The target is glutamine--fructose-6-phosphate aminotransferase from Bacilli.

Target sequence: MQWLQQKPTQHIAVLAILASVAAELNGQSLDFDLVKELGIVANAMEALVDQKDEMEQIARDFFTVTRNAFFIGRGLDYYVCLEGSLKLKEISYIQAEGFAGGELKHGTIALIEEGTPVIALATQEHVNLSIRGNVKEVVARGANPCVISLKGLEDEGDRFVLPAVHPALAPLASVVPLQLIAYYAALHRGCDVDKPRNLAKSVTVE

Starting nanobody, numbered sequentially along the chain: QVQLVESGGGLVQVGGSLRLSCVVSGSIPREYVMGWYRQAPGKRREMVADIYINDRIDYAGSVKGRFTISRDNAKKTSYLQMNNVKPEDTGVYYCRLLTGFSYWGQGTQVTVSS

Computed backbone of the complex, before any changes:
């Protein structure tokens, strides 16, 4: 399982998520105890790692036959979707793309084929109705939806519900399932998660 | 329109063998995953074996070395050969076809008796 220990890629992903959270916090004064809420998130992350069998089953259900996948999210969830889609692309060679929910224009939706997996993150209350509308839109085009929601925002039919954490810190929790799902998707497809092929094509990102 | 029909379940003695079959009818894509799942009473449905698009096979650790999955793509049929069965193998066995969506059979009961 050395891919979990590939520090340069994981450091970039963690830094990108922390920068996204910090950007949101810098635009607003904190109305919560950050130290307390970080402790809650740390416990949530541990609990999520303990649910690795459920993440493996999600990978079996969604990512063993597809060549394409989409990740959609609004607000902070968008940045986690970008990270999740990049990880899946890097180690499983699925053509995975992350989108803001509002970027689902007619051209983008036309790329959805019957059974195309769409992961949707629903952790932000202020955009929850909008992301739920985006899910219905892609399902109408034949997508196979996988909604991952934050406790308190879940609907019936959501595939997985994250433990309750402060929404500003939700990216730290939601990234864990996406990384595990990408890992198992690569294993199920017979990819070497420790030595990704075509590394030369993936090292030009600066 | 896609239908999966399992057969071959029944009562088997500990250490014995059974062969399960699953026939797929209807129009399906060229590329698909065939698998077998099982559910014991009071437990969650669990993966037993999968054959992936590239013919790589994955087994649950509890059945590795005892069960063998195979398929005949021309007949759209999957087989699960269960050898040296144990009491913990008792449950309902479901065939799964994955094409982008999961399709399931109705299940076939396997009961291992001592």
């Amino acid at each position: 399982m050395q891919w979990l220990q590939q520090k340069p890629t994981q450091h970039i992903a963690v830094l990108a998520i922390l920068a996204s959270v910090a950007a949101e916090l810098n635009g607003q004064s904190l109305d919560f105890d950050l130290v307390k809420e970080l402790g809650i998130v740390a416990n949530a992350m541990e609990a999520l790692v303990d649910q690795k069998d459920e993440m493996e089953q999600i990978a079996r259900d969604f990512f063993t036959v597809t060549r394409n996948a989409f990740f959609i999210g609004r607000g902070l969830d968008y940045y986690v979707c970008l990270e999740g889609s990049l990880k899946l692309k890097e180690i499983s060679y699925i053509q995975a793309e992350g989108f803001a929910g509002g970027e689902l224009k007619h051209g983008t939706i036309a790329l959805i084929e019957e059974g195309t997996p769409v992961i949707a993150l629903a952790t932000q209350e202020h955009v929850n109705l909008s992301i739920r509308g985006n899910v219905k839109e892609v399902v109408a085009r034949g997508a196979n939806p996988c909604v991952i929601s934050l406790k308190g925002l879940e609907d019936e039919g959501d595939r997985f519900v994250l433990p309750a954490v402060h929404p500003a810190l939700a990216p730290l929790a939601s990234v864990v399932p996406l990384q595990l799902i990408a890992y198992y998707a690569a294993l199920h497809r017979g990819c070497d998660v420790d030595k990704p092929r075509n590394l030369a094509k993936s090292v030009t990102v600066e | 329109q896609v239908q999966l029909v399992e057969s071959g379940g029944g009562l088997v003695q500990v250490g014995g063998s059974l062969r399960l079959s699953c026939v797929v009818s209807g129009s399906i894509p060229r590329e698909y995953v065939m698998g077998w799942y099982r559910q014991a009473p009071g437990k969650r449905r669990e993966m037993v074996a999968d054959i992936y698009i590239n013919d790589r096979i994955d087994y649950a650790g509890s059945v590795k070395g005892r069960f063998t999955i195979s398929r005949d793509n021309a007949k759209k049929t999957s087989y699960l050969q269960m050898n040296n069965v144990k009491p913990e193998d008792t449950g309902v066995y479901y065939c799964r076809l994955l094409t982008g969506f999961s399709y399931w059979g109705q299940g076939t009961q396997v009961t291992v008796s001592s």

All structures here are computer models, and every binding outcome is a prediction drawn from them rather than a measurement.

Round 1. In the binder's CDR3, R96 forms a salt bridge with target D61, and F101 lies against target E114, G115, A143 and N144. What does R96G/F101L do?

Result: Computed binding drops sharply, and no reliable pose emerges. Losing the charge pair, the aromatic ring or both could be responsible.

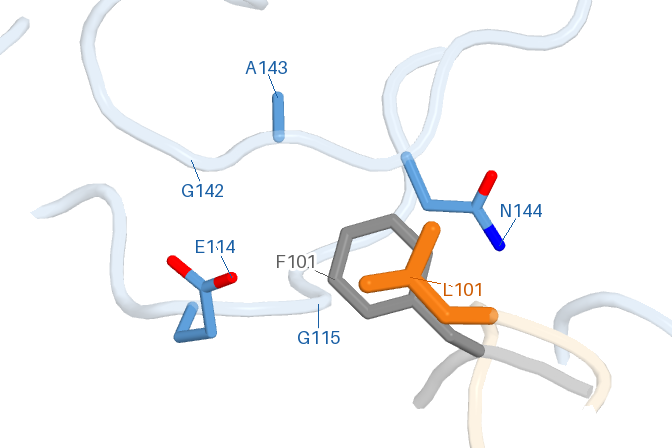
F101L laid onto the earlier pose near target E114, G115 and N144, with the old side chain gray, the new one orange and target residues blue. In every panel, a dashed line is a polar contact in that particular model; the text follows the consensus of the predictions, so the two can differ.

Round 2. Next to the binder's F101, S102 only grazes target D61. How does F101H/S102N fare?

Result: It scores far below the working design, with no dependable pose. Histidine keeps a ring but is smaller and more polar, which may suit the patch poorly, though S102N could also contribute.

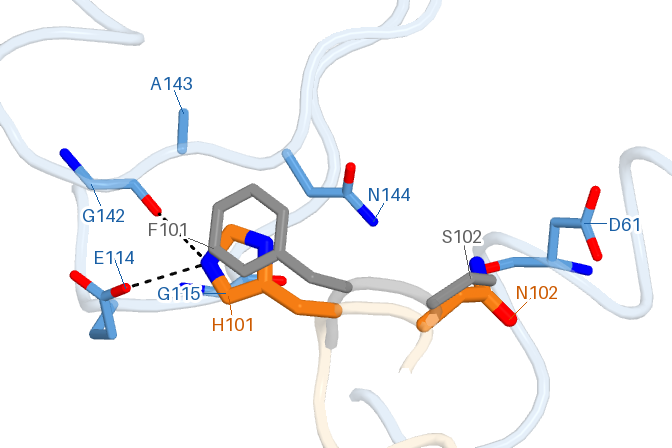
F101H/S102N with target D61, E114, G115 and N144.

Round 3. T99 in CDR3 just brushes target V65. What happens with T99R?

Result: The modelled interaction gets weaker. The arginine finds no lasting partner, and the binder's R56 stops packing against target H188. A long charged side chain seems to offer nothing beside a valine.

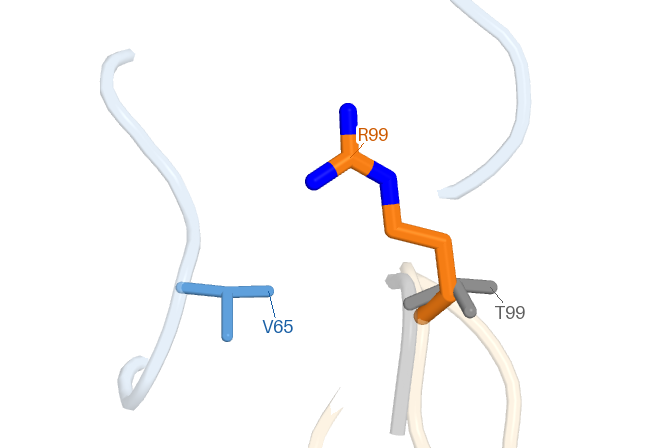
T99R beside target V65.

Round 4. D58 in CDR2 pairs with target R60 but also sits near the like charge of target E56. How does D58S/F101Y, which also alters the CDR3 ring, compare?

Result: The calculation disfavors it. S58 holds no steady contact. Y101 still rests on target E114 and G115, hydrogen bonding to E114 and the backbones of G115 and G142, but no longer packs against A143 and N144. The new bonds apparently do not repay the lost salt bridge or packing.

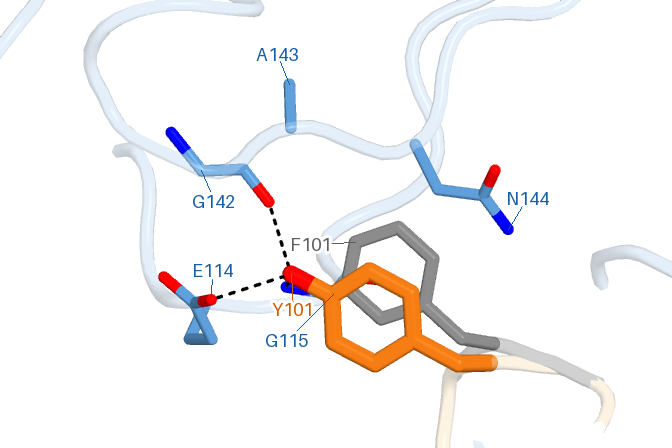
F101Y with target E114, G115, G142, A143 and N144.

Round 5. R56 in CDR2 hydrogen bonds to the backbone of target L187 and H188 and leans on H188. What follows from R56H/R96E, which also reverses the charge facing target D61?

Result: Computed binding is about level, but the nanobody docks differently. H56 bonds to the backbone of target G102 and packs against E103, while E96 grazes target H126. This says little about whether the original site tolerates either mutation, and neither is kept.

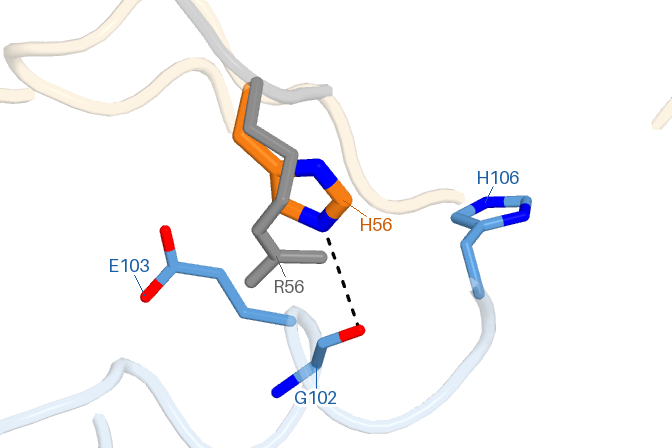
R56H near target G102, E103 and H106, with the old binder laid onto the new pose.

Round 6. Y52 in CDR2 rests against target T64 and H188, while F101 covers the patch around target G115. What comes of Y52L/F101R?

Result: The variant is strongly disfavored and has no trustworthy pose. A flexible cation may be a poor substitute for the phenyl ring, but this pair alone cannot assign the blame.

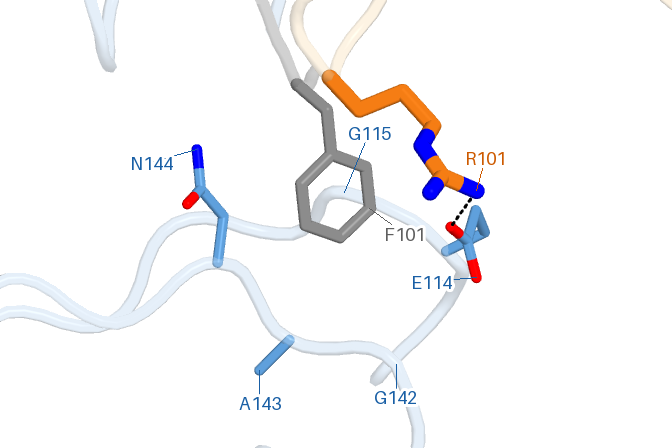
F101R with target E114, G115, A143 and N144.

Round 7. The backbone of G100 in CDR3 hydrogen bonds to target N144. What does one added methyl group, G100A, do?

Result: Predicted binding falls steeply, leaving no settled pose. The loop probably needs glycine's small size or backbone freedom to approach the target here.

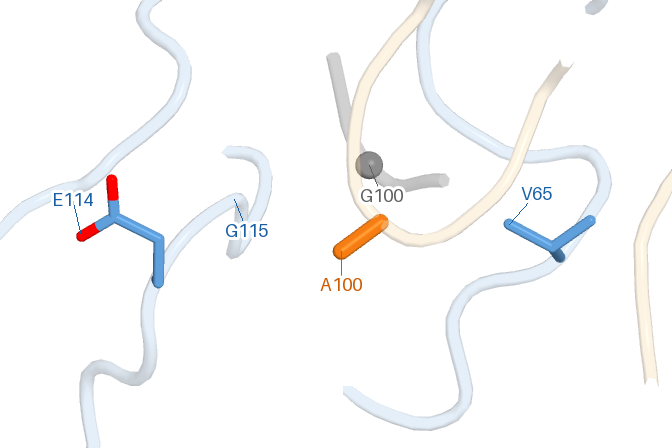
G100A with target V65, E114 and G115.

Round 8. E31 in CDR1 makes a salt bridge with target R67. How does E31I turn out?

Result: It scores far below the working design and cannot be placed with confidence. Isoleucine cannot pair with arginine, and it puts a greasy group at what is probably a water-exposed edge.

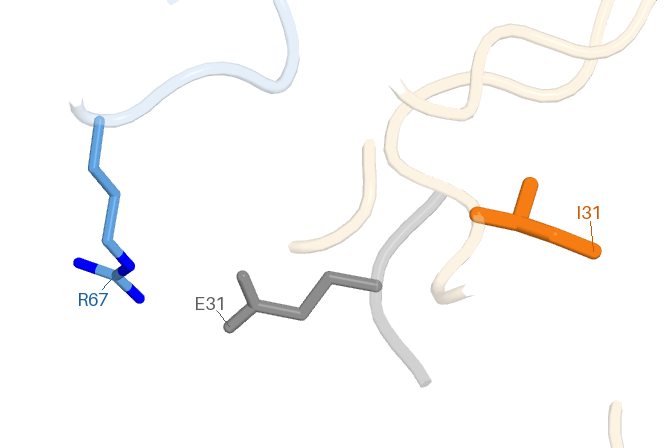
E31I laid onto the earlier pose beside target R67.

Round 9. The binder's R56 bonds to the backbone of target L187 and H188, at the end of a helix. What is the effect of R56D?

Result: The modelled interaction becomes much weaker, with no clear pose. Carbonyl oxygens at a helix end welcome a positive hydrogen-bond donor, so a short acid is likely a mismatch.

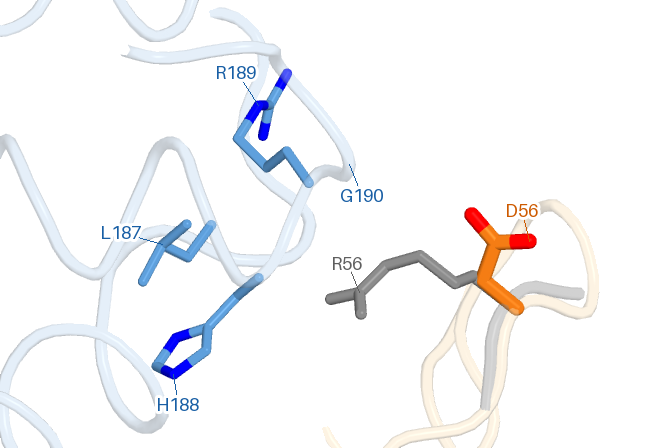
R56D laid onto the earlier pose near target L187, H188, R189 and G190.

Round 10. I53 in CDR2 and L98 in CDR3 both pack against target V65. Where does I53V/L98Q land?

Result: Computed binding hardly moves, and the pair is not kept. V53 loses steady contact, while Q98 bonds to the backbone of target D61 and the binder's R96 to that of R60. Binder Y52 slips off target T64 and H188, and binder R56 loses its bond to L187. Gains and losses plausibly cancel.

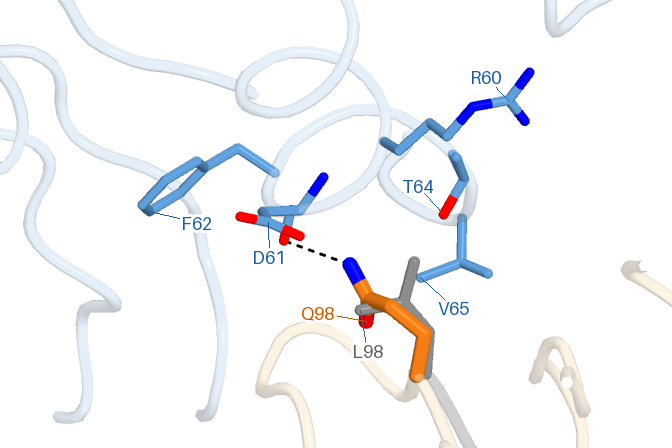
L98Q with target R60, D61, T64 and V65.

Round 11. The binder's Y52 packs against target T64 and H188. What does Y52L do alone?

Result: The modelled interface improves greatly, and this becomes the working design. Leucine keeps both contacts, and binder L98 now also touches target D61, although binder R56 loses its hold on H188. A smaller side chain may let the surfaces settle together. This also points to F101R as the problem in round 6.

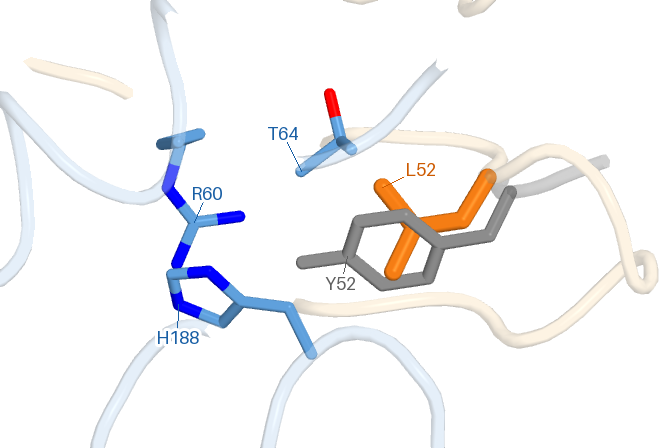
Y52L with target R60, T64 and H188.

Round 12. Y32 in CDR1 barely reaches target V65, whereas F101 spans target E114, G115, A143 and N144. How does Y32I/F101A perform?

Result: Computed binding goes down a long way. I32 grazes V65 as before, but A101 has no lasting contact. The missing ring is the likelier cause, though the change at 32 may matter too.

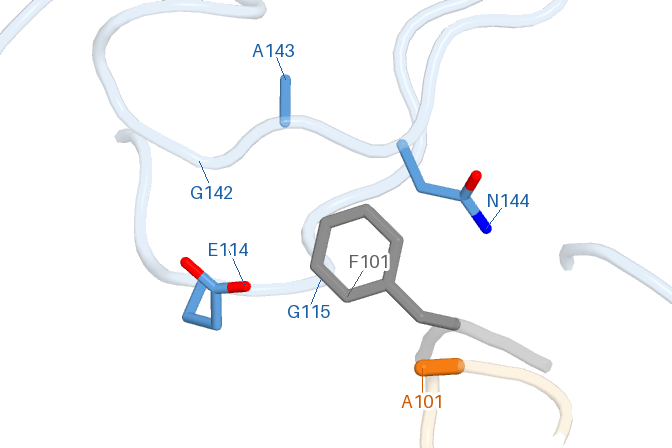
F101A with target E114, G115, A143 and N144.

Round 13. The binder's I53 lies against target V65, and its L98 against D61 and V65. What about I53L/L98N?

Result: The pair scores above the working design and is carried forward. L53 only skims target T64 and V65, while N98 hydrogen bonds to T64 and the backbones of R60 and D61. A short amide seems well matched to these polar groups, more so than the longer glutamine, though neither was tried alone.

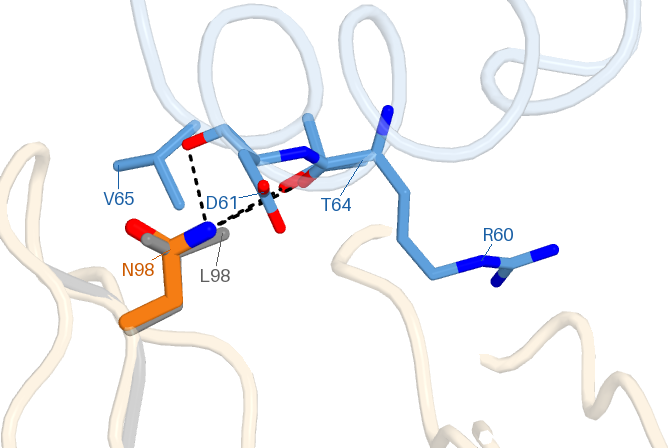
L98N with target R60, D61, T64 and V65.

Round 14. Binder R56 now leans on target H188, and binder N98 bonds to target R60, D61 and T64. What happens with R56Y/N98Y?

Result: The calculation heavily disfavors it and finds no convincing pose. Tyrosine may be too bulky for the asparagine's niche, and position 56 loses its charge; either could explain the drop.

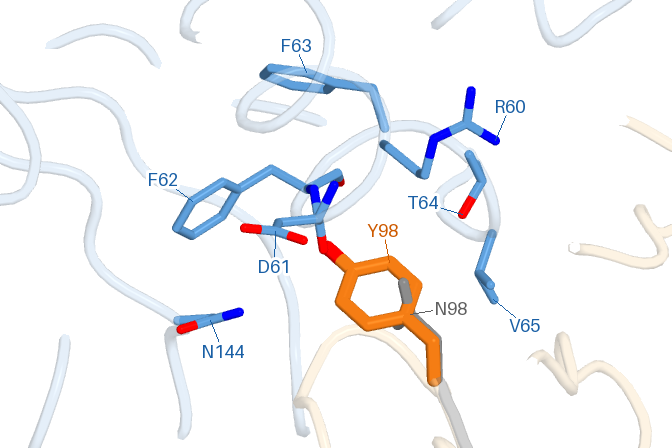
N98Y laid onto the earlier pose near target R60, D61, T64 and V65.

Round 15. In CDR1, Y32 brushes target V65 and V33 packs against it. How does Y32K/V33I compare?

Result: The modelled interface deteriorates markedly. K32 still just brushes V65, and I33 reaches both T64 and V65, while the binder's L52 loses T64. Isoleucine may crowd out that leucine, or Y32 may help shape the loop.

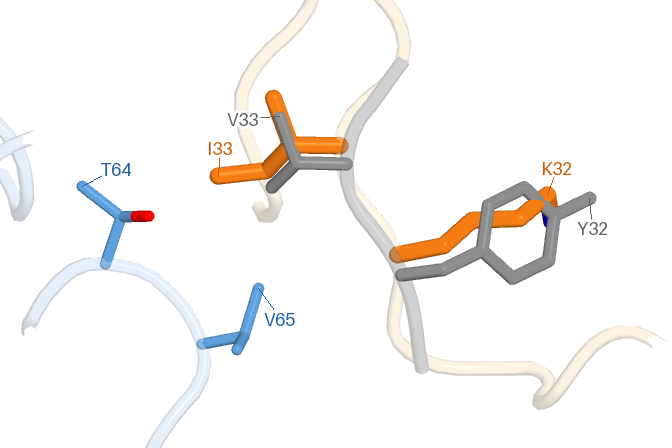
Y32K/V33I with target T64 and V65.

Round 16. Neither D55 in CDR2 nor S102 in CDR3 now touches the target consistently. What does D55G/S102V bring?

Result: Computed binding goes up, and both mutations join the working design. G55 makes no steady contact, but V102 packs against target D61. Binder R96 gains a bond to the backbone of target R60, and binder N98 packs against V65. Valine may seat CDR3 more snugly, and glycine may ease the CDR2 turn, but their shares cannot be separated.

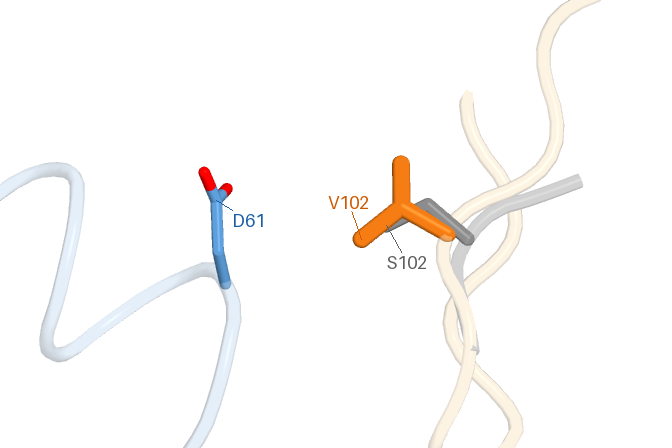
S102V beside target D61.

Round 17. The binder's V33 rests on target V65. What does the similarly shaped but more polar V33T do?

Result: The modelled interaction is essentially unchanged, so valine stays. T33 touches target T64 and V65 only lightly, and binder N98 loses its packing on V65. The position seems to tolerate a hydroxyl when size is preserved.

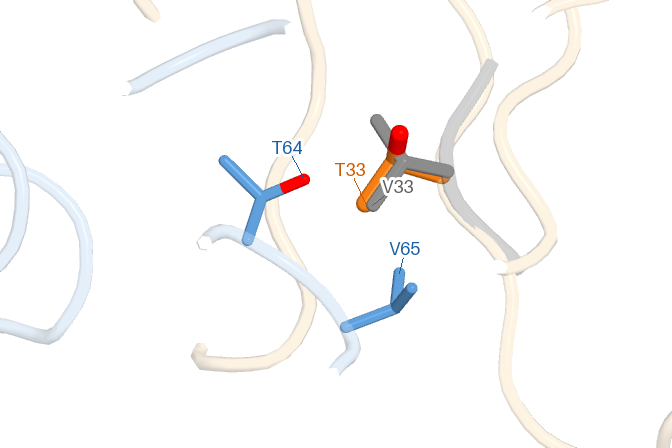
V33T with target T64 and V65.

Round 18. L53 in CDR2 now packs against target V65. What comes of restoring the original residue with L53I?

Result: It scores about the same, and leucine is retained. Isoleucine makes the same contact, which suggests that L98N supplied most of the gain in round 13.

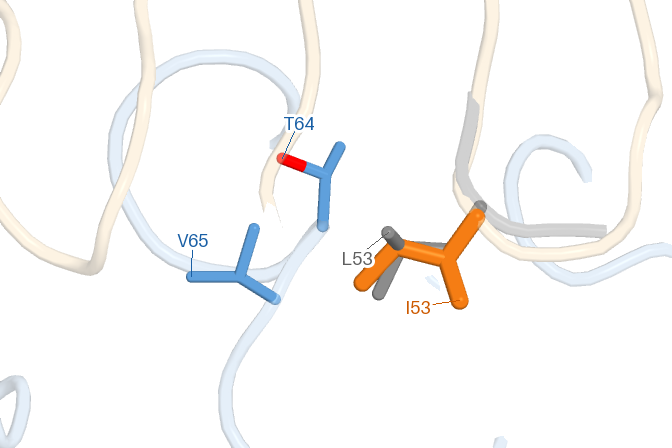
L53I with target T64 and V65.

The best design overall is that of round 16, carrying Y52L/I53L/D55G/L98N/S102V. It scores far above the starting nanobody, and its interface is modelled with confidence.

Final sequence: QVQLVESGGGLVQVGGSLRLSCVVSGSIPREYVMGWYRQAPGKRREMVADILLNGRIDYAGSVKGRFTISRDNAKKTSYLQMNNVKPEDTGVYYCRLNTGFVYWGQGTQVTVSS

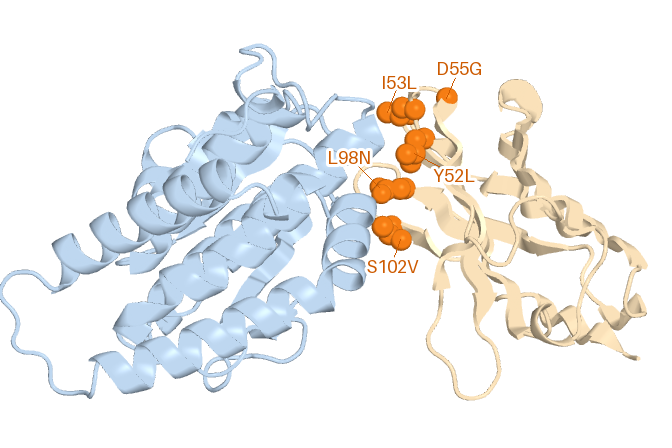
The whole final complex, with the target pale blue, the binder pale orange and side chains that differ from the start as orange spheres.

The predictions favor a binder that meets the target's charged helix with opposite charges: R44 for target E54, D50 and D58 for target R60, and R96 for target D61. Framework residues Y37 and M47, never varied, add contacts with target Q57 and R60. Around target T64, V65 and H188, the models prefer modest aliphatic side chains, namely leucine at binder position 52, leucine or isoleucine at 53, and valine at 33, where threonine also serves. In CDR3 they favor a short amide at 98, glycine at 100 by target N144, phenylalanine at 101 on the patch around target G115, and probably valine at 102.

They also favor keeping the binder's R56 by target L187 and H188, and its E31, although that residue's salt bridge with target R67 is not among the final contacts. The changes to avoid are an acid at 56, isoleucine at 31, a side chain at 100 and arginine at 99. Replacing F101 or Y32, or placing a bulky ring at 98, also looks unfavorable, though those were only tried alongside other mutations.